The target was the major tail protein of an uncultured Cellulosilyticum species: MSSVATGFKNLVYCVMDDNDKETYKSDVKKLGSAISMKLTPSTSEEELYCDNVLDEVLSAMNKFKVELEIKDLEESVEADIYGHLVDTTNGGIIKKSTDVAPNVAVGGIITYADGTEKYFWLTKVKFAEADDEAKTEGEKKEAQTKKITGTGSARARDKVWKHSARTDNTAFTETKQKSYFKAPYEITTVSS

The starting minibinder was: SNMTLEELKAKLREVVEQFFEKYPEISEEDRAIVRMNLEAQIDMGEEEMIEFTIAVFERVLAQ

Modelled complex:
């Protein structure tokens, strides 16, 4: 299947609540309606020098830039992915120049022309906020679309950067499909 | 390169196997991690990522 999907649905995220343990908050939230997603290398061959050849090849495989074009990105979702404070006393959102974006898991469903669907989780992505000034580039004026960019990597605890499962794989049952987005992917201690 | 996506996928699988042959000391646990990442790239189907990864494996194999 080419890198060009015919569509997306069910784009979600889940904020990591502990960067050291790499654990997640309990709630998986809608990120918005994806228009496109692209992953590209986050570095060059020259910059991937490592004394350990295993670390070198793994870095090439599991570090990447993520570009998402999203319709209907809500302000509360932006606060979550960019690490802004919710003012529970006075109401509203507090944006400080020292805010630090959390790591998040990003999941969704890619649709293909043959009717196959691919469920996925990117386990660890950190988005970079552009300035809040009016977006004078491109697409801002017709649809309320937003391009968000971030860097993805593997979880240190289990080296997983992505899981995916196709609906034409008999091991990926309807029951597993229905529960897939209840939490970010974890390597299961397998009973199946 | 002018390789098709399917040719790129096949090449990536090939260089991963050559890597394991060159470094027999890599544990089965670590090989499983490499294979998991290989399948993730194959499933995502991003030609630029696959090309970059092949180039890194080829550099490592040439050492």
């Amino acid at each position: 299947m080419s890198s060009v999907a015919t569509g997306f649905k069910n784009l979600v995220y889940c904020v990591m609540d502990d960067n050291d343990k790499e654990t997640y908050k309990s709630d998986v939230k809608k990120l918005g309606s994806a228009i496109s997603m692209k992953l590209t290398p986050s570095t060059s061959e020259e910059e991937l020098y490592c004394d350990n050849v295993l670390d070198e090849v793994l870095s090439a495989m599991n570090k990447f830039k993520v570009e998402l074009e999203i319709k209907d990105l809500e302000e509360s979702v932006e606060a979550d992915i960019y690490g802004h404070l919710v003012d529970t006393t006075n109401g509203g959102i507090i944006k400080k120049s020292t805010d630090v974006a959390p790591n998040v898991a990003v999941g969704g469903i890619i649709t293909y022309a043959d009717g196959t669907e691919k469920y996925f989780w990117l386990t660890k992505v950190k988005f970079a906020e552009a300035d809040d000034e009016a977006k004078t580039e491109g697409e801002k004026k017709e649809a309320q679309t937003k391009k968000i960019t971030g860097t993805g990597s593997a979880r240190a605890r289990d080296k997983v950067w992505k899981h995916s499962a196709r609906t034409d794989n008999t091991a990926f049952t309807e029951t597993k499909q229905k529960s897939y987005f209840k939490a970010p992917y974890e390597i299961t201690t397998v009973s199946s | 390169s002018n390789m098709t996506l399917e040719e790129l996928k096949a090449k990536l699988r090939e260089v991963v196997e050559q890597f394991f042959e060159k470094y027999p000391e890599i544990s089965e646990e670590d090989r499983a991690i490499v294979r998991m990442n290989l399948e993730a790239q194959i499933d995502m189907g991003e030609e630029e990522m696959i090309e970059f990864t092949i180039a890194v494996f080829e550099r490592v194999l040439a050492q």

Every structure and outcome here was computed, with no measured affinity behind it.

The first candidate was Val56Ile, in the binder's third helix, where valine touched target Val57 and Ala60. Built from the starting design, it was predicted to be the stronger binder and became the reference, the design to beat. Isoleucine kept those partners and added target Glu45, Leu48 and Glu56, so its extra carbon probably filled spare room.

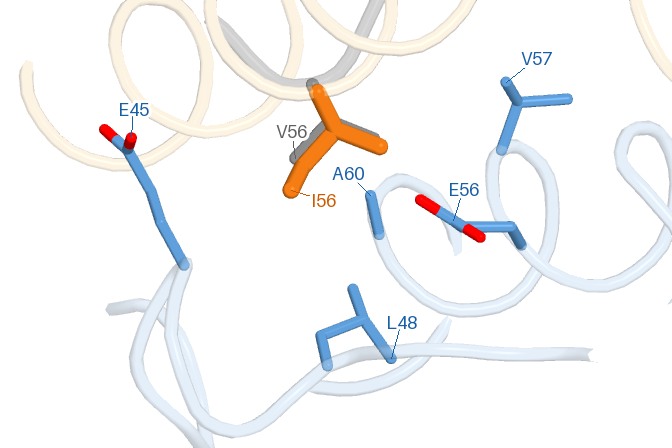
Val56Ile is shown with the old side chain gray, the new one orange, and target Glu45, Leu48, Glu56, Val57 and Ala60 blue. Throughout, dashed lines are the polar contacts of just the one model drawn; the text follows the consensus of the predictions, so the two can differ.

Gln63Arg changed the binder's terminal residue, which grazed target Val53. Following this substitution, the modelled complex was about equally stable, and the reference stayed. Arginine reached target Tyr49, Val53 and the Cys50 backbone and formed a salt bridge with Glu56, but contacts from a chain end may be too mobile to count.

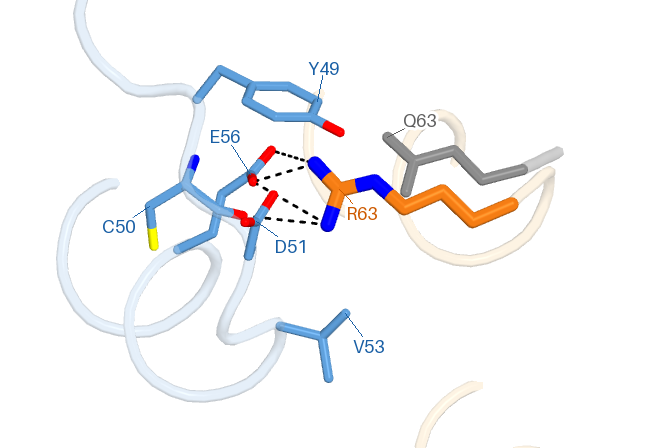
Gln63Arg appears beside target Tyr49, Cys50, Val53 and Glu56.

Next came Phe19Trp+Met36Trp. In the first helix, phenylalanine touched target Val53 and Val57; in the second, methionine touched target Lys159 and Val160. Given both substitutions, the binder was expected to bind much as before, and neither was kept. Binder Trp19 added target Leu54, while Trp36 moved to target His163, Tyr185 and the Lys162 backbone. Packing lost elsewhere may have offset these gains.

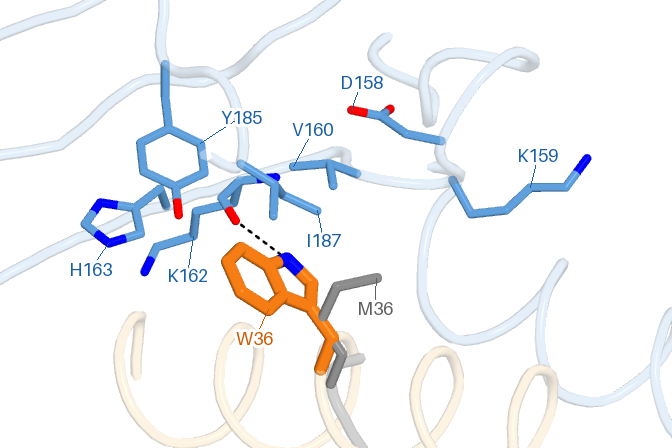
Met36Trp is drawn with target Lys159, Val160, Lys162, His163 and Tyr185.

Glu46Lys reversed a charge in the loop before the third helix, where glutamate lay against target Lys38 and Leu39 and hydrogen-bonded to the latter's backbone. In predicted binding, it fell far below the reference. Lysine only brushed target Met37 and Leu39. Its side chain cannot accept a hydrogen bond, and target Lys38 may have repelled it.

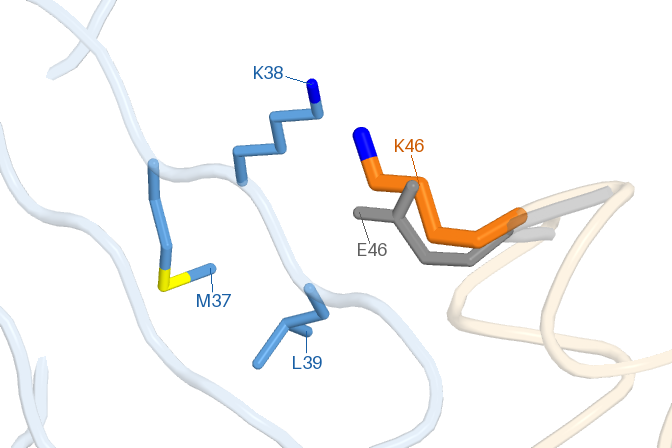
Glu46Lys is shown beside target Met37, Lys38 and Leu39.

Gln41Val+Phe52Tyr replaced a second-helix glutamine bonded to the target's Met61 backbone and a third-helix ring nestled among target Pro41, Thr43, Ser44, Glu45, Leu48 and Ala60. Predicted engagement of the target waned. Valine touched target Met61 without the hydrogen bond, and tyrosine retained only target Pro41 and Ala60. Either loss could have been responsible.

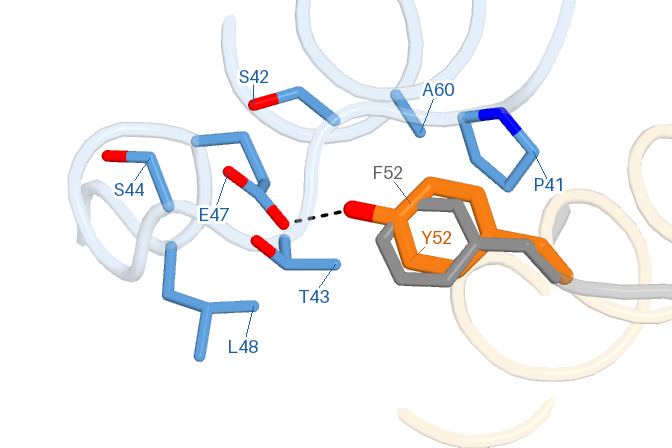
Phe52Tyr appears among target Pro41, Thr43, Ser44, Leu48 and Ala60.

Asp43Phe+Glu46Lys again removed the glutamate bonded to target Leu39, along with a second-helix aspartate that formed salt bridges with target Lys118 and Lys162 and a hydrogen bond with Ser164. Here was a binder predicted to underperform the reference by a wide margin. Phenylalanine met target Leu39, Ile110, Phe120 and Lys162, lysine paired with target Glu67, and the whole binder shifted. Apparently these contacts could not replace the original polar anchors.

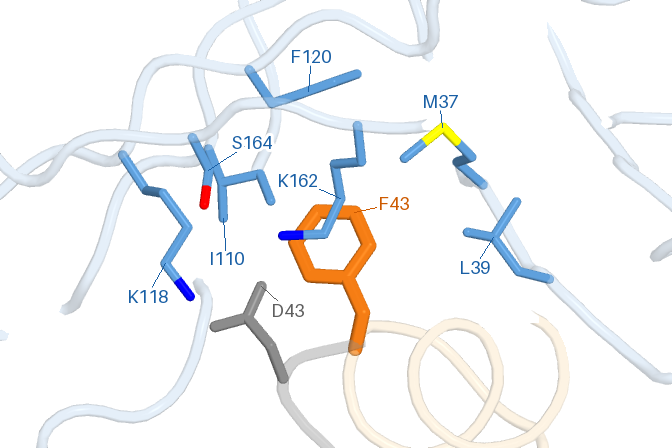
Asp43Phe is drawn with target Leu39, Ile110, Lys118, Phe120 and Lys162.

Ala40Asn+Thr53Ile altered a second-helix alanine resting on target Trp161 and Lys162, and a third-helix threonine that scarcely reached target Ala60 and Met61. This variant was computed to be the stronger binder and became the reference. Asparagine kept alanine's partners, isoleucine settled onto target Ala60 and Met61, and binder Gln41 gained contact with target Trp161. Better nonpolar packing was a plausible cause, though neither substitution was tested alone.

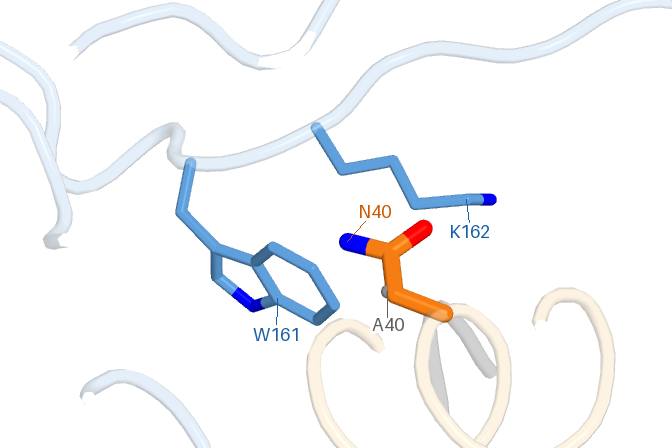
Ala40Asn is shown against target Trp161 and Lys162.

Gln41Ala then trimmed the glutamine that linked the target's Met61 backbone and Trp161. Afterward, the modelled complex was far less stable. Alanine hardly reached target Trp161 and the hydrogen bond was gone, suggesting that this position needed both glutamine's length and its amide.

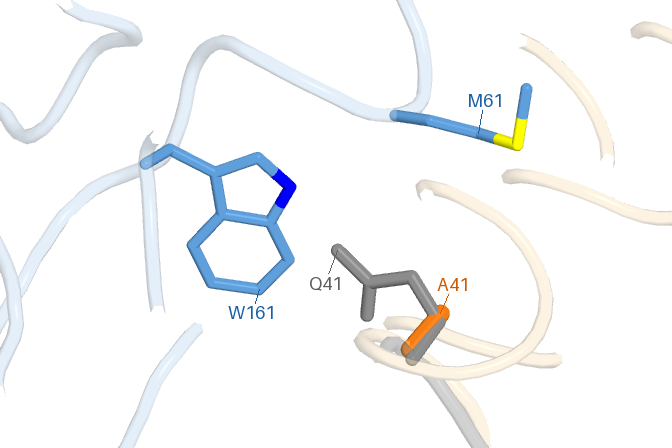
Gln41Ala appears with target Met61 and Trp161.

Ile33Glu+Gly45Glu replaced a second-helix isoleucine lying on target Leu58 and a loop glycine with no consistent partner. With both substitutions, the binder was expected to bind better, and it became the reference. Binder Glu33 touched target Leu58 and Lys159, while binder Glu45 skimmed target Tyr112 and Lys118. Negative charge near these lysines probably helped, although neither glutamate formed a salt bridge and their contributions were not separated.

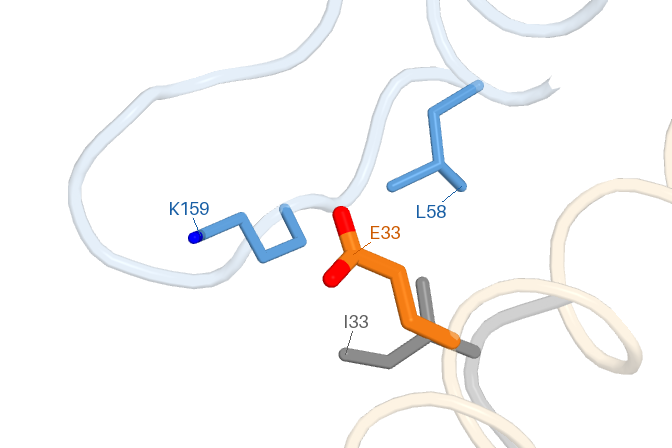
Ile33Glu is drawn beside target Leu58 and Lys159.

Asp43Tyr+Phe57Val changed the aspartate held by target Lys118, Lys162 and Ser164, and a third-helix ring on target Val57 and Met61. Its predicted standing was far below the reference. Tyrosine lay against target Lys118, Ser164 and Arg166 without salt bridges, and valine lost target Met61. The missing charge was a likely cause, though both changes may have contributed.

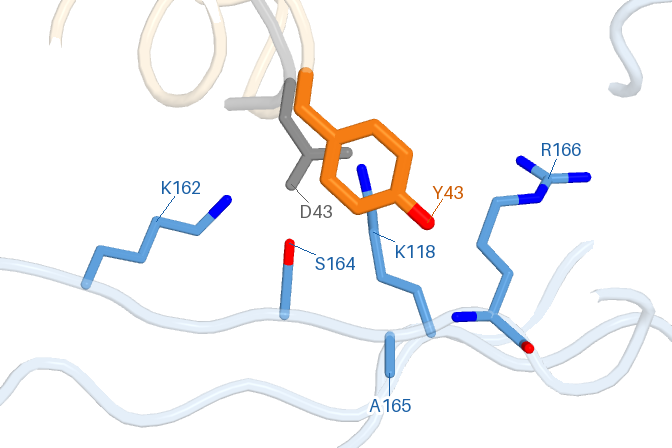
Asp43Tyr is shown with target Lys118, Lys162, Ser164 and Arg166.

Asn40Lys replaced the asparagine resting on target Trp161 and Lys162. Computed engagement dropped sharply. The new lysine only grazed target Lys159 and Trp161, and binder Asn37 lost its hydrogen bond to that tryptophan. A long, positive side chain probably fitted poorly between the target's lysines.

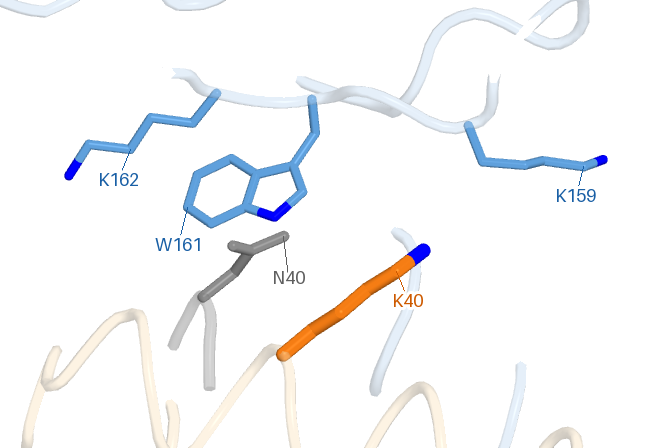
Asn40Lys appears near target Lys159, Trp161 and Lys162.

Phe57Ile exchanged the ring on target Val57 and Met61 for a branched side chain. This binder roughly matched the reference in predicted binding and was not carried forward. Isoleucine touched only target Val57, so the ring's contact with target Met61 seemed dispensable. That pointed further toward Asp43Tyr as the trouble in the earlier pair.

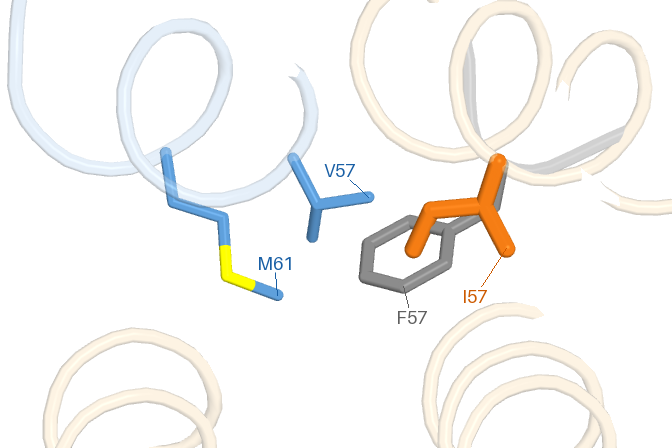
Phe57Ile is drawn against target Val57 and Met61.

Asn40His+Met49Arg changed the asparagine on target Trp161 and Lys162, and a third-helix methionine lodged among target Leu39, Thr40, Pro41 and Phe64. The resulting variant was predicted to be much the weaker binder. Histidine kept only target Trp161; arginine kept target Phe64 and bonded to the backbone at Met61 and Lys63. Placing charge in a largely nonpolar patch may have been costly, as may binder Asp43's lost salt bridge to target Lys118.

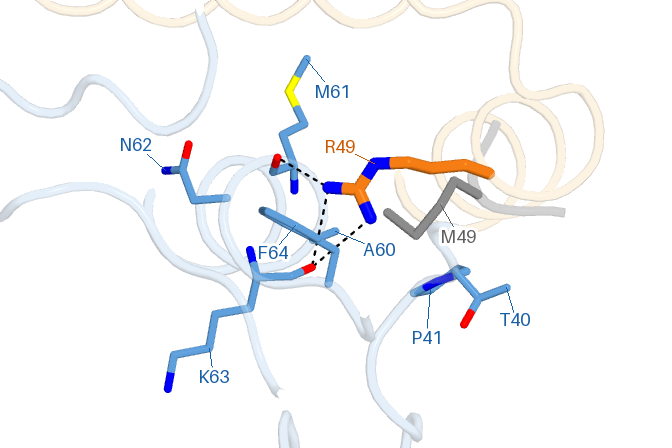
Met49Arg is shown among target Thr40, Pro41, Met61, Lys63 and Phe64.

Asp43Leu changed only the aspartate engaging target Lys118, Lys162 and Ser164. Following it, the computed complex was far less stable. Leucine preserved the hydrogen bond from its own backbone to target Lys118 but lost the salt bridges and the bond to target Ser164. Together with the phenylalanine and tyrosine candidates, this argued that the carboxylate mattered.

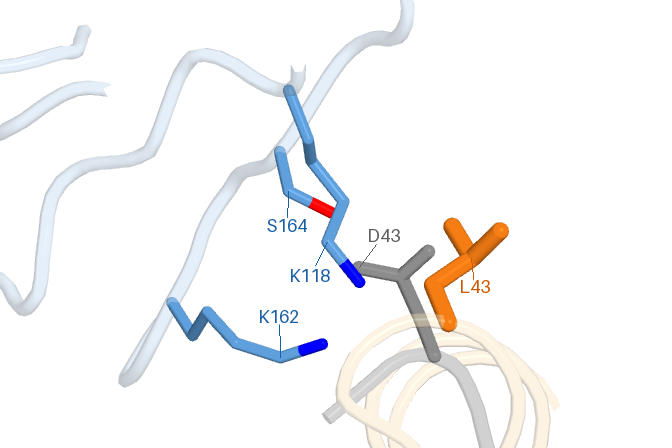
Asp43Leu appears beside target Lys118, Lys162 and Ser164.

Asn40Val+Val60Asn replaced the asparagine on target Trp161 and Lys162, and a third-helix valine on target Val53 and Glu56. Given this pair, the binder was expected to bind far worse. Binder Val40 kept the same partners, and Asn60 touched target Val53 and hydrogen-bonded to Glu56. Some packing was lost elsewhere, but the contacts did not explain so large a drop.

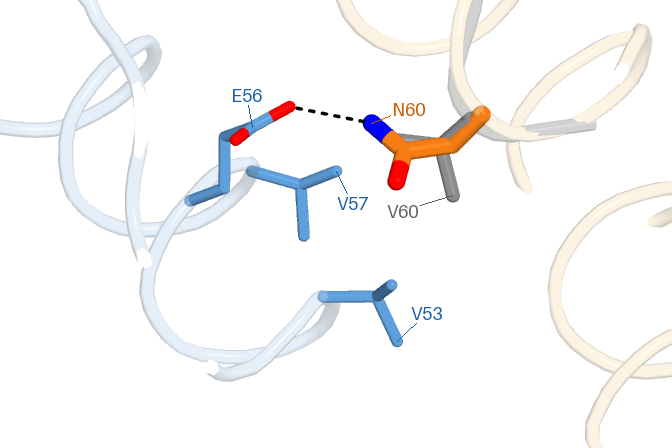
Val60Asn is drawn with target Val53, Glu56 and Val57.

Phe52Leu removed the ring seated among target Pro41, Thr43, Ser44, Glu45, Leu48 and Ala60. In the prediction, it greatly underperformed the reference. Leucine reached only target Pro41, Ser44 and Glu45. Since tyrosine had also shed contacts here, the site seemed to fit phenylalanine closely.

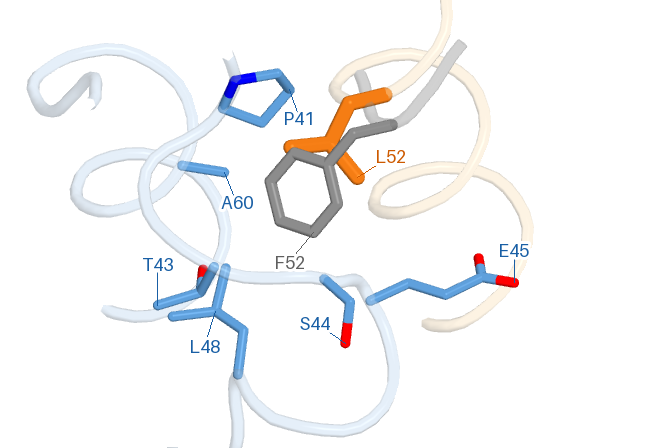
Phe52Leu is shown among target Pro41, Thr43, Ser44, Glu45, Leu48 and Ala60.

The best design overall carried Ile33Glu+Ala40Asn+Gly45Glu+Thr53Ile+Val56Ile and was predicted to bind far better than the start, with a confidently modelled interface. Its sequence was: SNMTLEELKAKLREVVEQFFEKYPEISEEDRAEVRMNLENQIDMEEEEMIEFIIAIFERVLAQ

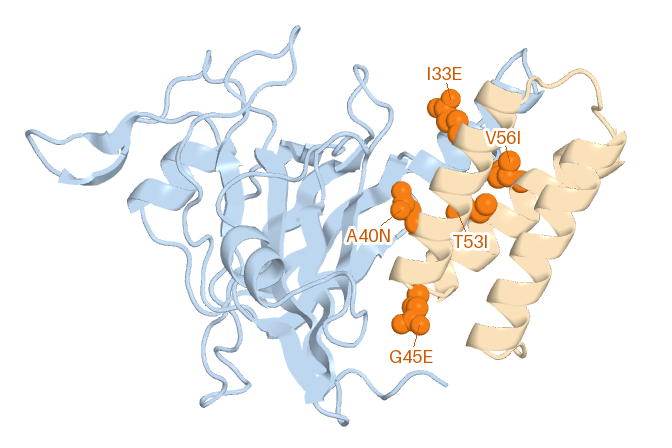
The final complex is shown with the target pale blue, the binder pale orange, and side chains that differ from the start as orange spheres.

So what did this target want from a binder? Along the binder's second helix and the following loop, the predictions favored polar anchors: Gln41 for the target's Met61 backbone, Asp43 for target Lys118, Lys162 and Ser164, and Glu46 for the target's Leu39 backbone. They also favored glutamates at binder positions 33 and 45, taken together, near the target's lysines.

On the third helix, they favored well-fitted nonpolar side chains: Phe52 between target Pro41 and Leu48, and Ile56 against target Leu48, Val57 and Ala60. Binder Ile53 and Asn40 were favored as a pair. Binder Met49 and Val60 seemed worth keeping, though neither was changed alone, while positions 19, 36, 57 and 63 tolerated what was tried. The predictions argued against lysine at binder positions 40 or 46, a hydrophobic residue at 43, a shorter side chain at 41, and giving up phenylalanine at 52.